# Sequence variants of a minibinder designed against PhoB

The target is the phosphate regulon transcriptional regulatory protein PhoB from Alteromonadales.

Target sequence: MRHEKLLIVEDDREIGKLITTQLTSLNLHVDHVVSAELALKKIAKQSYGLILLDINLPQMDGLSLCRKIKEHYPTISVILLTALSSDMDRVIGLEMGADDYICKPFFARELQARVKTQLRHRAQLLTSQNTNQNTIKGETTLHVGSLHIEFDSHQVYLAEQAINLTATEFDLLVYFARHPNHVFSRQQLLDKVWGYQHSGYEHTVNSHINRLRAKLELHQPTPIIETVWGVGYKLNPNQLN

Starting binder sequence: SDEEALRAAAEYLRSRIAQPGLSDEERRRLEDNLAEVQRQIRSGAPDDNPFIVSGDGEAARRYLPLVQEASEQR

This is the structural model for those sequences.
């Protein structure tokens, strides 16, 4: 959370004020803008760790904004605020690179919990600068065969090829890489990577697994993240030798 | 006040649950939210956990000012 700020993109000023109040009460540094165009200007000039993004914006919609953010700033976390009735918007938003989503209407404490988790994971990944040990505290790199993860720079290499991951794809890969061959259920992954268990959010895990597989398999045809039918997912380290 | 905001939230949620065309997931989420509002009303103590809605319905317009007002008073 060093130098990290949160940006709220919400065109309704009263909803934006309410959300700002709820997040500022957590001692977070929060900016609010009312349009996608203003959001892009802010992001170009300031460093944000997390963007809270209403899909229903005038002019440029929030899905288009999410895509632009993830194309240019893939390590910024994006949580979408989605319309109540829209399984389609959730799937499309996750495919555009969103790290999480929250369906409206929602209680402020649900939002606070999701925001805290995203910022805490980023702070833990961004705190190391001068460590020379491979412990979780102060860890700078993680190796599993040909997979190489650099925490300070948020860089991932597979067989010396750089792989660009979103903030949550990175967190997901790190969790697998710390526990090779361990099979995790979707609910375990949701709890450990997204920090909140709730029914109806399994699309978040499925979408991120698919995105991560596609990125890893671009340069290696054998699957690294494997489905264990009826149980969950695992990283197979034998495929990384 | 908190009580007025909670009652408005409950009324909003009931009106949404009554609408046709909800998926099972949407209906369940709305019913869970209504149960939580009702729990807060029964407890008699504000939970400082405002309910955030999409903006444009008559019930939403009534509800948002009440929630903002209660939040500022805390």
């Amino acid at each position: 959370m060093r130098h990290e700020k949160l940006l709220i993109v919400e065109d309704d000023r009263e909803i934006g004020k309410l959300i700002t109040t709820q997040l500022t009460s957590l001692n977070l540094h929060v900016d609010h803008v009312v349009s996608a165009e203003l959001a892009l200007k802010k992001i170009a000039k300031q460093s944000y760790g997390l963007i809270l993004l209403d899909i229903n914006l005038p002019q440029m919609d929030g899905l288009s904004l999410c895509r632009k953010i993830k194309e240019h700033y893939p390590t910024i976390s994006v949580i979408l605020l989605t319309a109540l009735s829209s399984d389609m918007d959730r799937v499309i938003g996750l495919e555009m690179g969103a790290d999480d989503y929250i369906c409206k209407p929602f209680f402020a404490r649900e939002l606070q919990a999701r925001v805290k988790t995203q910022l805490r994971h980023r702070a833990q990944l961004l705190t190391s600068q001068n460590t020379n040990q491979n412990t979780i505290k102060g860890e700078t790199t993680l190796h599993v065969g040909s997979l190489h993860i650099e925490f300070d720079s948020h860089q991932v290499y597979l067989a010396e090829q750089a792989i660009n991951l979103t903030a949550t794809e990175f967190d997901l890969l790190v969790y697998f890489a710390r526990h090779p061959n361990h099979v995790f259920s979707r609910q375990q992954l949701l709890d450990k990577v997204w920090g909140y268990q709730h029914s109806g959010y399994e699309h978040t895990v499925n979408s991120h697994i698919n995105r991560l597989r596609a990125k890893l398999e671009l340069h290696q045809p054998t699957p690294i993240i494997e489905t264990v039918w009826g149980v969950g997912y695992k990283l197979n380290p034998n495929q990384l030798n | 006040s908190d009580e007025e905001a909670l009652r408005a939230a409950a009324e909003y949620l009931r009106s949404r649950i009554a609408q046709p065309g909800l998926s099972d997931e949407e209906r369940r989420r709305l019913e869970d939210n209504l149960a939580e509002v009702q729990r807060q009303i029964r407890s008699g103590a504000p939970d400082d956990n405002p309910f955030i809605v999409s903006g444009d319905g008559e019930a939403a317009r009534r509800y948002l000012p009440l929630v903002q007002e209660a939040s500022e008073q805390r």

All structures and outcomes described here are computed rather than measured, and real binding may differ.

## 1. N33V/V67K

In the N33V/V67K variant, the predicted interaction with the target is weakened, so the starting design remains the baseline. There, binder Asn33 in helix 2 hydrogen-bonds to the backbone of target Pro105 and rests against target Phe107, while binder Val67 in helix 3 meets target Leu18. The variant cannot be placed reliably. Valine's inability to form that hydrogen bond, or lysine's charge beside a nonpolar residue, could be responsible.

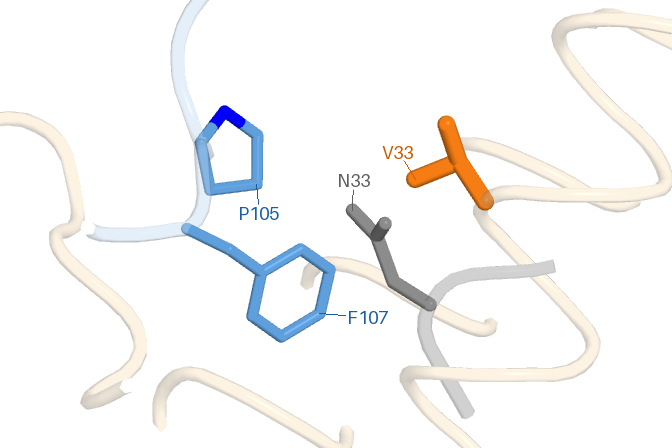
N33V beside target Pro105 and Phe107, with the old side chain in gray, the new one in orange and target residues in blue. Each close-up shows one of several predicted models, with close polar atoms joined by dashes; a bond that most other predictions lack is treated as absent in the text.

## 2. I52W

I52W is annotated as affinity-reducing in the prediction and is not kept. Binder Ile52, in the loop between helices 2 and 3, nestles among target Leu18, Ile19, Phe106 and Ala108 and shares a main-chain hydrogen bond with Phe106. With tryptophan, no dependable complex emerges, suggesting that the indole is too large for this hydrophobic pocket.

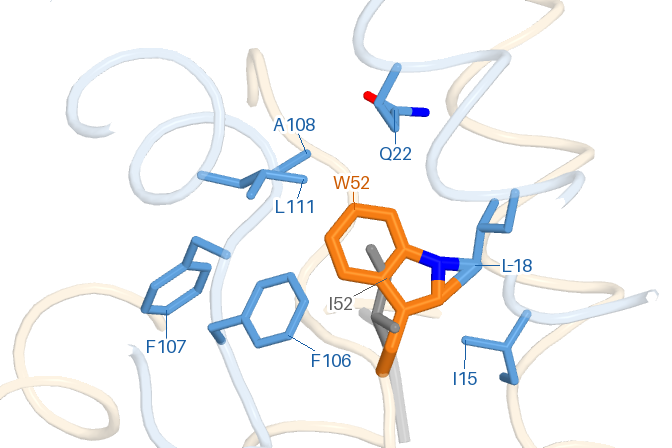
I52W among target Ile15, Leu18, Phe106, Ala108 and Leu111.

## 3. E25D/Q40H

E25D/Q40H amounts to a large downgrade in predicted binding, and the baseline stands. In binder helix 2, Glu25 forms a salt bridge with target Arg90 and touches target Gly200, whereas Gln40 only grazes target Phe107. The variant's binding mode is uncertain. The shorter aspartate may reach the arginine less well, but an effect of the histidine cannot be excluded.

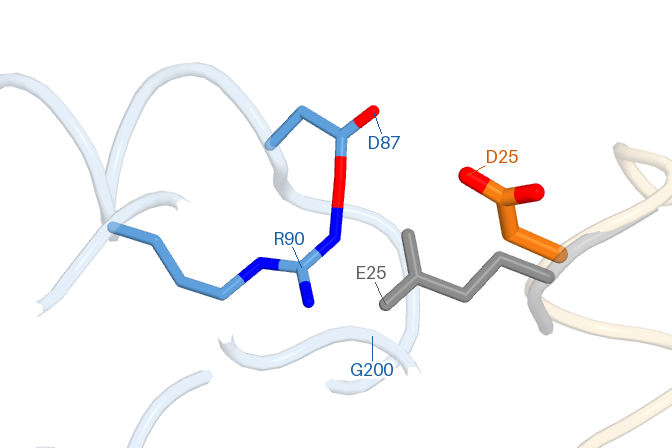
E25D near target Asp87, Arg90 and Gly200, with the variant superposed on the baseline pose.

## 4. E58P/Q68L

With E58P/Q68L, the modelled interaction is strengthened, and this variant becomes the baseline. Both positions lie in binder helix 3. Gln68 only skims target Glu14, Lys17 and Leu18, whereas Leu68 packs against them, plausibly burying more nonpolar surface. Binder residue 58 has no persistent target contact before or after, although proline could act through helix shape. The gain comes despite binder Glu25 approaching the like-charged target Glu202.

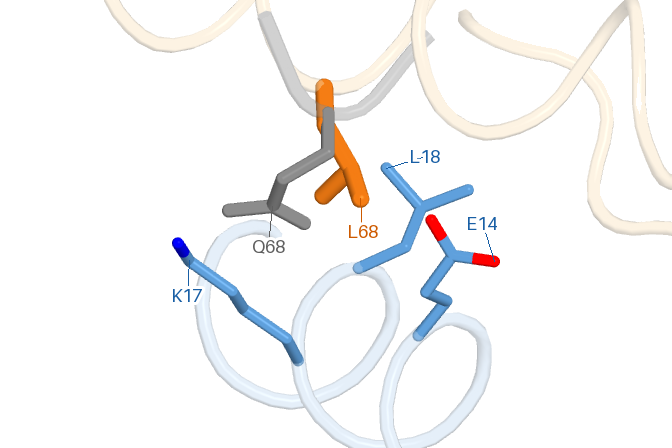
Q68L beside target Glu14, Lys17 and Leu18.

## 5. L68N/S71L

The prediction classes L68N/S71L as affinity-enhancing, and both mutations are carried forward. Binder Asn68 retains packing with target Lys17 and Leu18 and adds hydrogen bonds to the side chain and backbone of target Glu14. Farther along helix 3, binder residue 71 only brushes target Leu18 and Gln22, as either serine or leucine. Elsewhere, binder Glu25 no longer sits near target Glu202, and binder Arg29 loses its packing with target Cys103. The new hydrogen bonds are a plausible source of the gain, although neither mutation is tested alone.

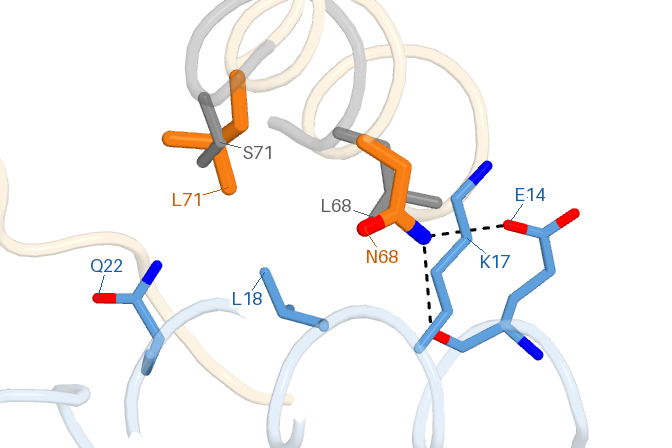
L68N/S71L alongside target Glu14, Lys17, Leu18 and Gln22.

## 6. F51Y/N68G

F51Y/N68G represents a severe downgrade in expected binding and is discarded. Binder loop residue Phe51 lies against target Pro105, Phe106 and Phe107, and binder Asn68 hydrogen-bonds to target Glu14. The variant has no well-defined placement. Tyrosine brings a hydroxyl to a nonpolar surface, while glycine removes the asparagine side chain and may loosen helix 3, so either could contribute.

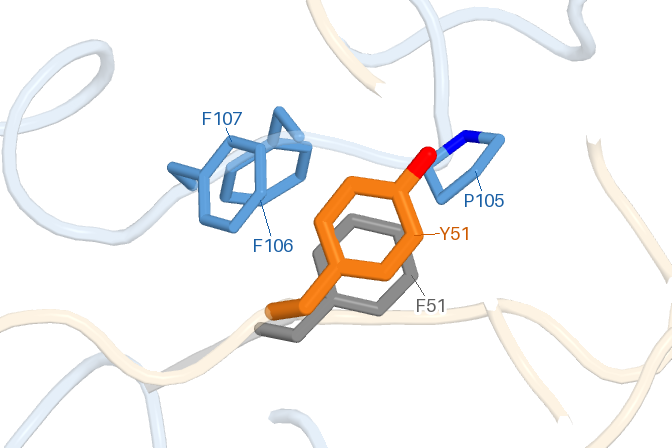
F51Y against target Pro105, Phe106 and Phe107.

## 7. R29M/I52L

In the R29M/I52L variant, the computed interaction is greatly weakened, and the baseline is retained. Binder Arg29 in helix 2 has only marginal contact with target Cys103, whereas binder Ile52 occupies the pocket by target Leu18, Ile19 and Phe106. No trustworthy complex is obtained. Leucine matches isoleucine in size but branches differently, so the pocket may be selective for shape, though the methionine could also matter.

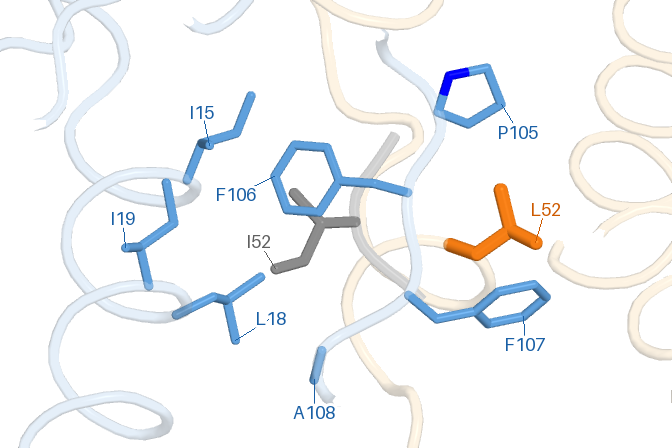
I52L among target Ile15, Leu18, Ile19, Phe106 and Ala108.

## 8. E25H/I52F

The predicted annotation for E25H/I52F is strongly affinity-reducing, and neither mutation is kept. In this baseline, binder Glu25 merely grazes target Gly200, while binder Ile52 still fills its pocket. The variant's position on the target is unresolved. A rigid phenyl ring may fit poorly where isoleucine sits, consistent with I52W, but its effect is not separated from that of E25H.

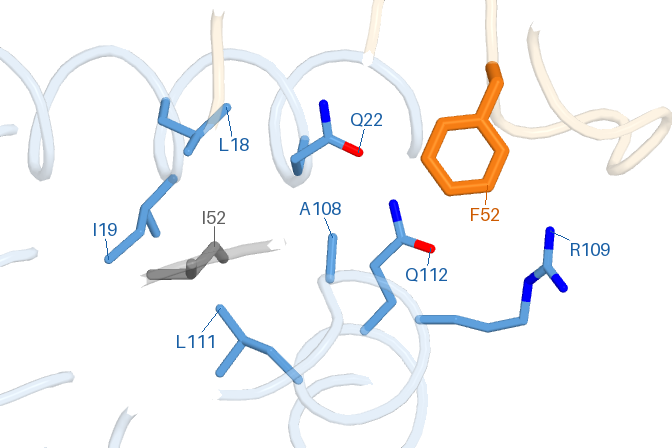
I52F near target Leu18, Ile19, Ala108 and Leu111, with the variant overlaid on the baseline pose.

## 9. L64Y/E72A

L64Y/E72A can be regarded as a major downgrade in modelled binding and is set aside. In binder helix 3, Tyr64 keeps the leucine's contacts with target Glu14 and Ile15 and also reaches target Leu18. However, Ala72 gives up the glutamate's salt bridge to target Lys17, and binder Ile52 loses its packing with target Ile19. The missing charge pair, or displacement by the bulkier tyrosine, may outweigh the added contact.

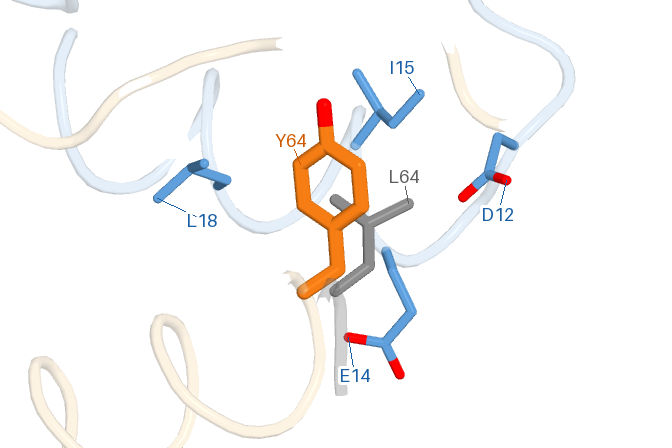
L64Y beside target Asp12, Glu14, Ile15 and Leu18.

## 10. S54D

In the S54D variant, the predicted interaction is essentially preserved, and the baseline is unchanged. Binder loop residue Ser54 lightly touches target Ile15, Ala83 and Lys104. Aspartate settles against Lys104 without a modelled salt bridge, so the closer contact appears to add little despite the complementary charges.

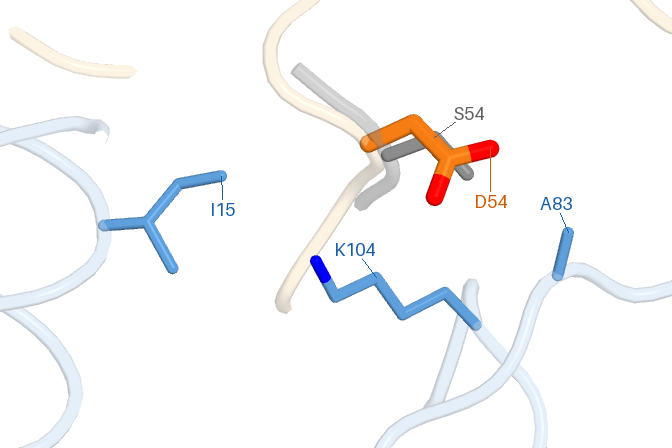
S54D near target Ile15, Ala83 and Lys104.

## 11. R16M/E26K

R16M/E26K is computed to be roughly affinity-neutral and is not adopted. In binder helix 1, Arg16 skims target Lys104 and Pro105, whereas Met16 rests on target Leu84. In binder helix 2, Glu26 touches and hydrogen-bonds to target Ser85, while Lys26 instead contacts target Leu84 and bonds to its backbone. The old and new contacts may be of similar value.

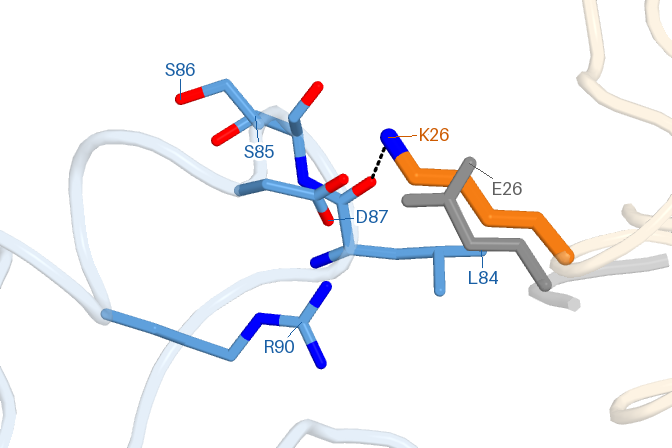
E26K beside target Leu84, Ser85, Ser86, Asp87 and Arg90.

## 12. R29H/V53T

R29H/V53T is a marked downgrade in predicted binding, leaving the baseline in place. Binder Arg29 makes only glancing contact with target Cys103, as does binder loop residue Val53 with target Ile15, Lys104 and Pro105. These light contacts do not explain the loss, and the variant cannot be positioned with confidence. One possibility is that a polar threonine disturbs the loop next to binder Ile52.

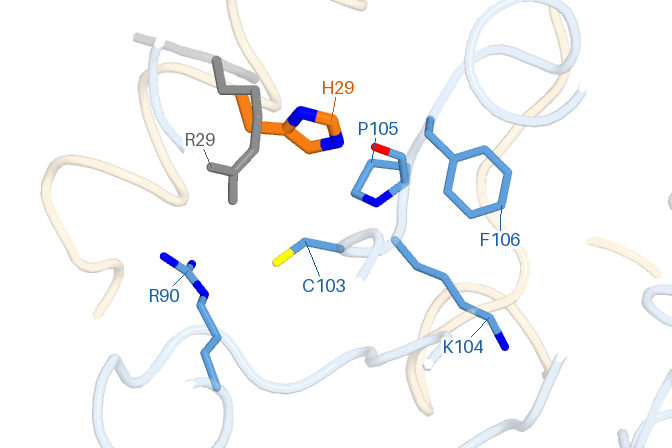
R29H near target Arg90, Cys103, Lys104 and Pro105, with the variant superposed on the baseline pose.

## 13. V37T/V53P

With V37T/V53P, the expected interaction is sharply weakened, and the variant is dropped. Binder Val37 in helix 2 leans on target Phe107, and binder Val53 adjoins the pocket-filling Ile52. No reliable arrangement is found. Threonine would put a hydroxyl against the target's aromatic ring, and proline could distort the loop backbone that pairs with target Phe106.

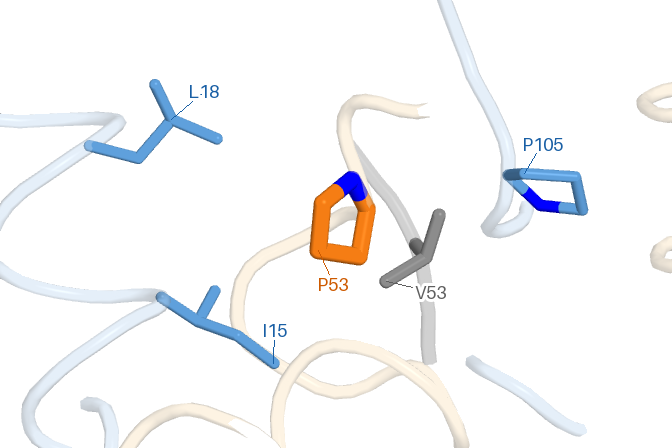
V53P near target Ile15, Leu18 and Pro105, with the variant overlaid on the baseline pose.

## 14. I52W/V53D

The prediction marks I52W/V53D as strongly affinity-reducing, and the baseline holds. The mutations replace binder Ile52 in the hydrophobic pocket and put a charge where binder Val53 brushes target Ile15, Lys104 and Pro105. The bound geometry is uncertain. I52W alone is already unfavorable in the starting design, and aspartate may add a desolvation cost, although the baselines differ.

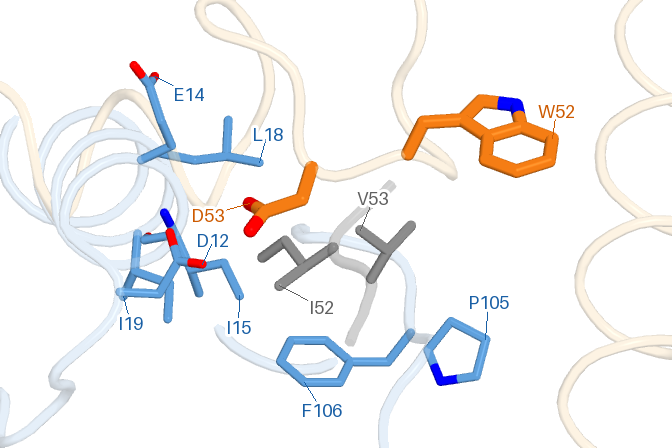
I52W/V53D near target Ile15, Leu18, Ile19, Pro105 and Phe106, with the variant superposed on the baseline pose.

## 15. F51L

F51L counts as an upgrade in predicted binding and joins the baseline. Binder Leu51 keeps the phenylalanine's contacts with target Pro105, Phe106 and Phe107, and binder Asn33 regains its hydrogen bond to the Pro105 backbone. An aromatic ring thus appears unnecessary here, and the smaller hydrophobe may let the loop and helix 2 seat more comfortably.

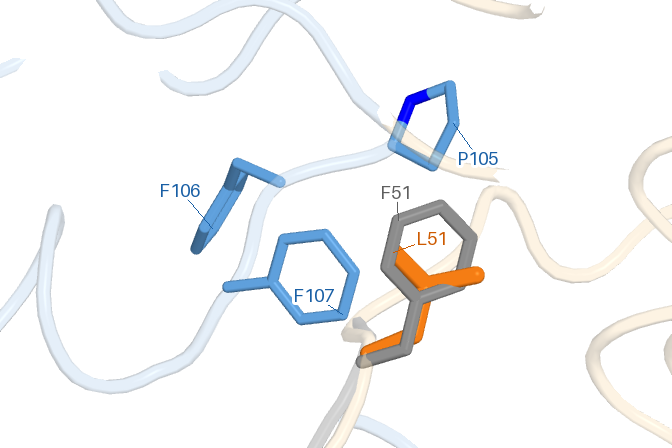
F51L against target Pro105, Phe106 and Phe107.

## 16. R16Y/R29T

In the R16Y/R29T variant, the modelled interaction is largely preserved, and the baseline stays. Binder Tyr16 packs against target Pro105, which the arginine only grazes. Binder Thr29 lacks the contact that Arg29 now makes with target Leu84, and the hydrogen bond from binder Asn33 to target Pro105 disappears. The gain and the losses may offset each other.

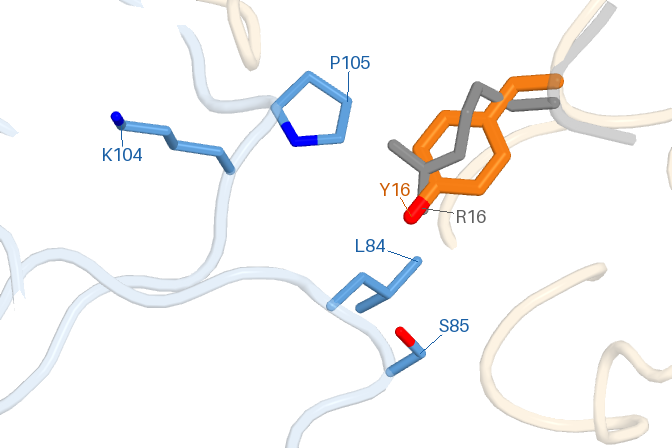
R16Y near target Leu84, Ser85, Lys104 and Pro105.

## 17. Q40I/E72W

Q40I/E72W is predicted to be strongly affinity-reducing and is not retained. Binder residue 40 remains at the fringe of target Phe107. Binder Trp72 lies against target Leu18 and Gln22, giving up the glutamate's packing and salt bridge with target Lys17.

Elsewhere, binder Glu26, Pro50 and Ile52 lose packing with target Leu84, Leu18 and Ile19, respectively. Binder Glu25 gains contact with target Gly200 and a hydrogen bond to the backbone of target His203, but nears the like-charged target Glu202. Such scattered changes suggest that the whole binder shifts. As in L64Y/E72A, the lost salt bridge may contribute.

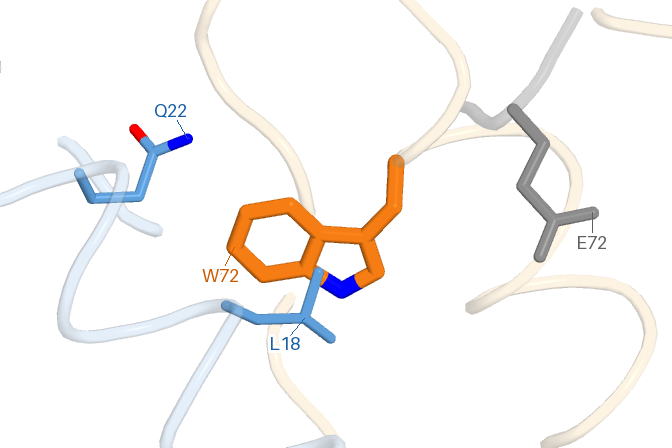
E72W beside target Leu18 and Gln22, with the baseline binder superposed on the variant's pose.

## Final design and interface preferences

The best design is variant 15, which carries F51L/E58P/Q68N/S71L relative to the start and is predicted to bind far better, with a confidently modelled interface.

Final binder sequence: SDEEALRAAAEYLRSRIAQPGLSDEERRRLEDNLAEVQRQIRSGAPDDNPLIVSGDGPAARRYLPLVNEALEQR

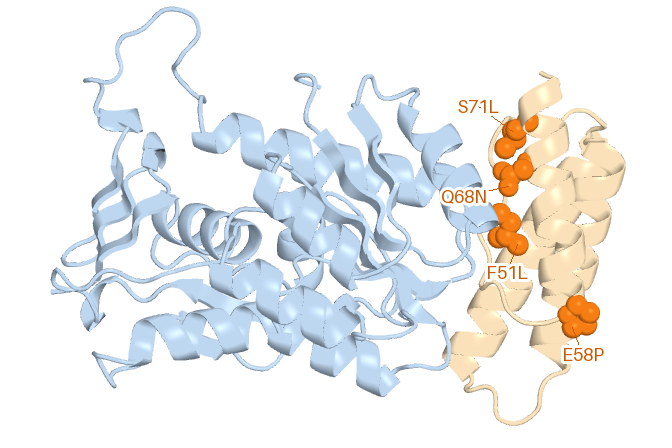
The final complex, with the target in pale blue, the binder in pale orange and side chains that differ from the start as orange spheres.

The predictions favor an interface centered on binder loop residues 49 to 52, running along target Pro105 to Arg109. Binder Asn49, Pro50 and Ile52 hydrogen-bond to this stretch of backbone, and binder Asp47 pairs with target Arg109. Position 52 favors isoleucine in the pocket formed by target Leu18, Ile19, Phe106 and Ala108, and position 51 favors leucine over phenylalanine. Binder helix 2 supports the loop, with nonpolar Leu30 on target Leu84 and Pro105, Val37 on target Phe107, and Asn33 bonding to the Pro105 backbone.

Along binder helix 3, the favored design combines aliphatic Leu64 and Val67, against target Ile15 and Leu18, with polar partners for the surrounding charges: Arg61 for target Asp12, Asn68 for target Glu14 and Glu72 for target Lys17. Binder positions 16, 26 and 54 tolerate the substitutions tried.

The predictions disfavor tryptophan at binder position 52. On evidence from paired mutations only, they also argue against leucine or phenylalanine there, polar residues or proline at 53, glycine at 68 and loss of the acid at 72.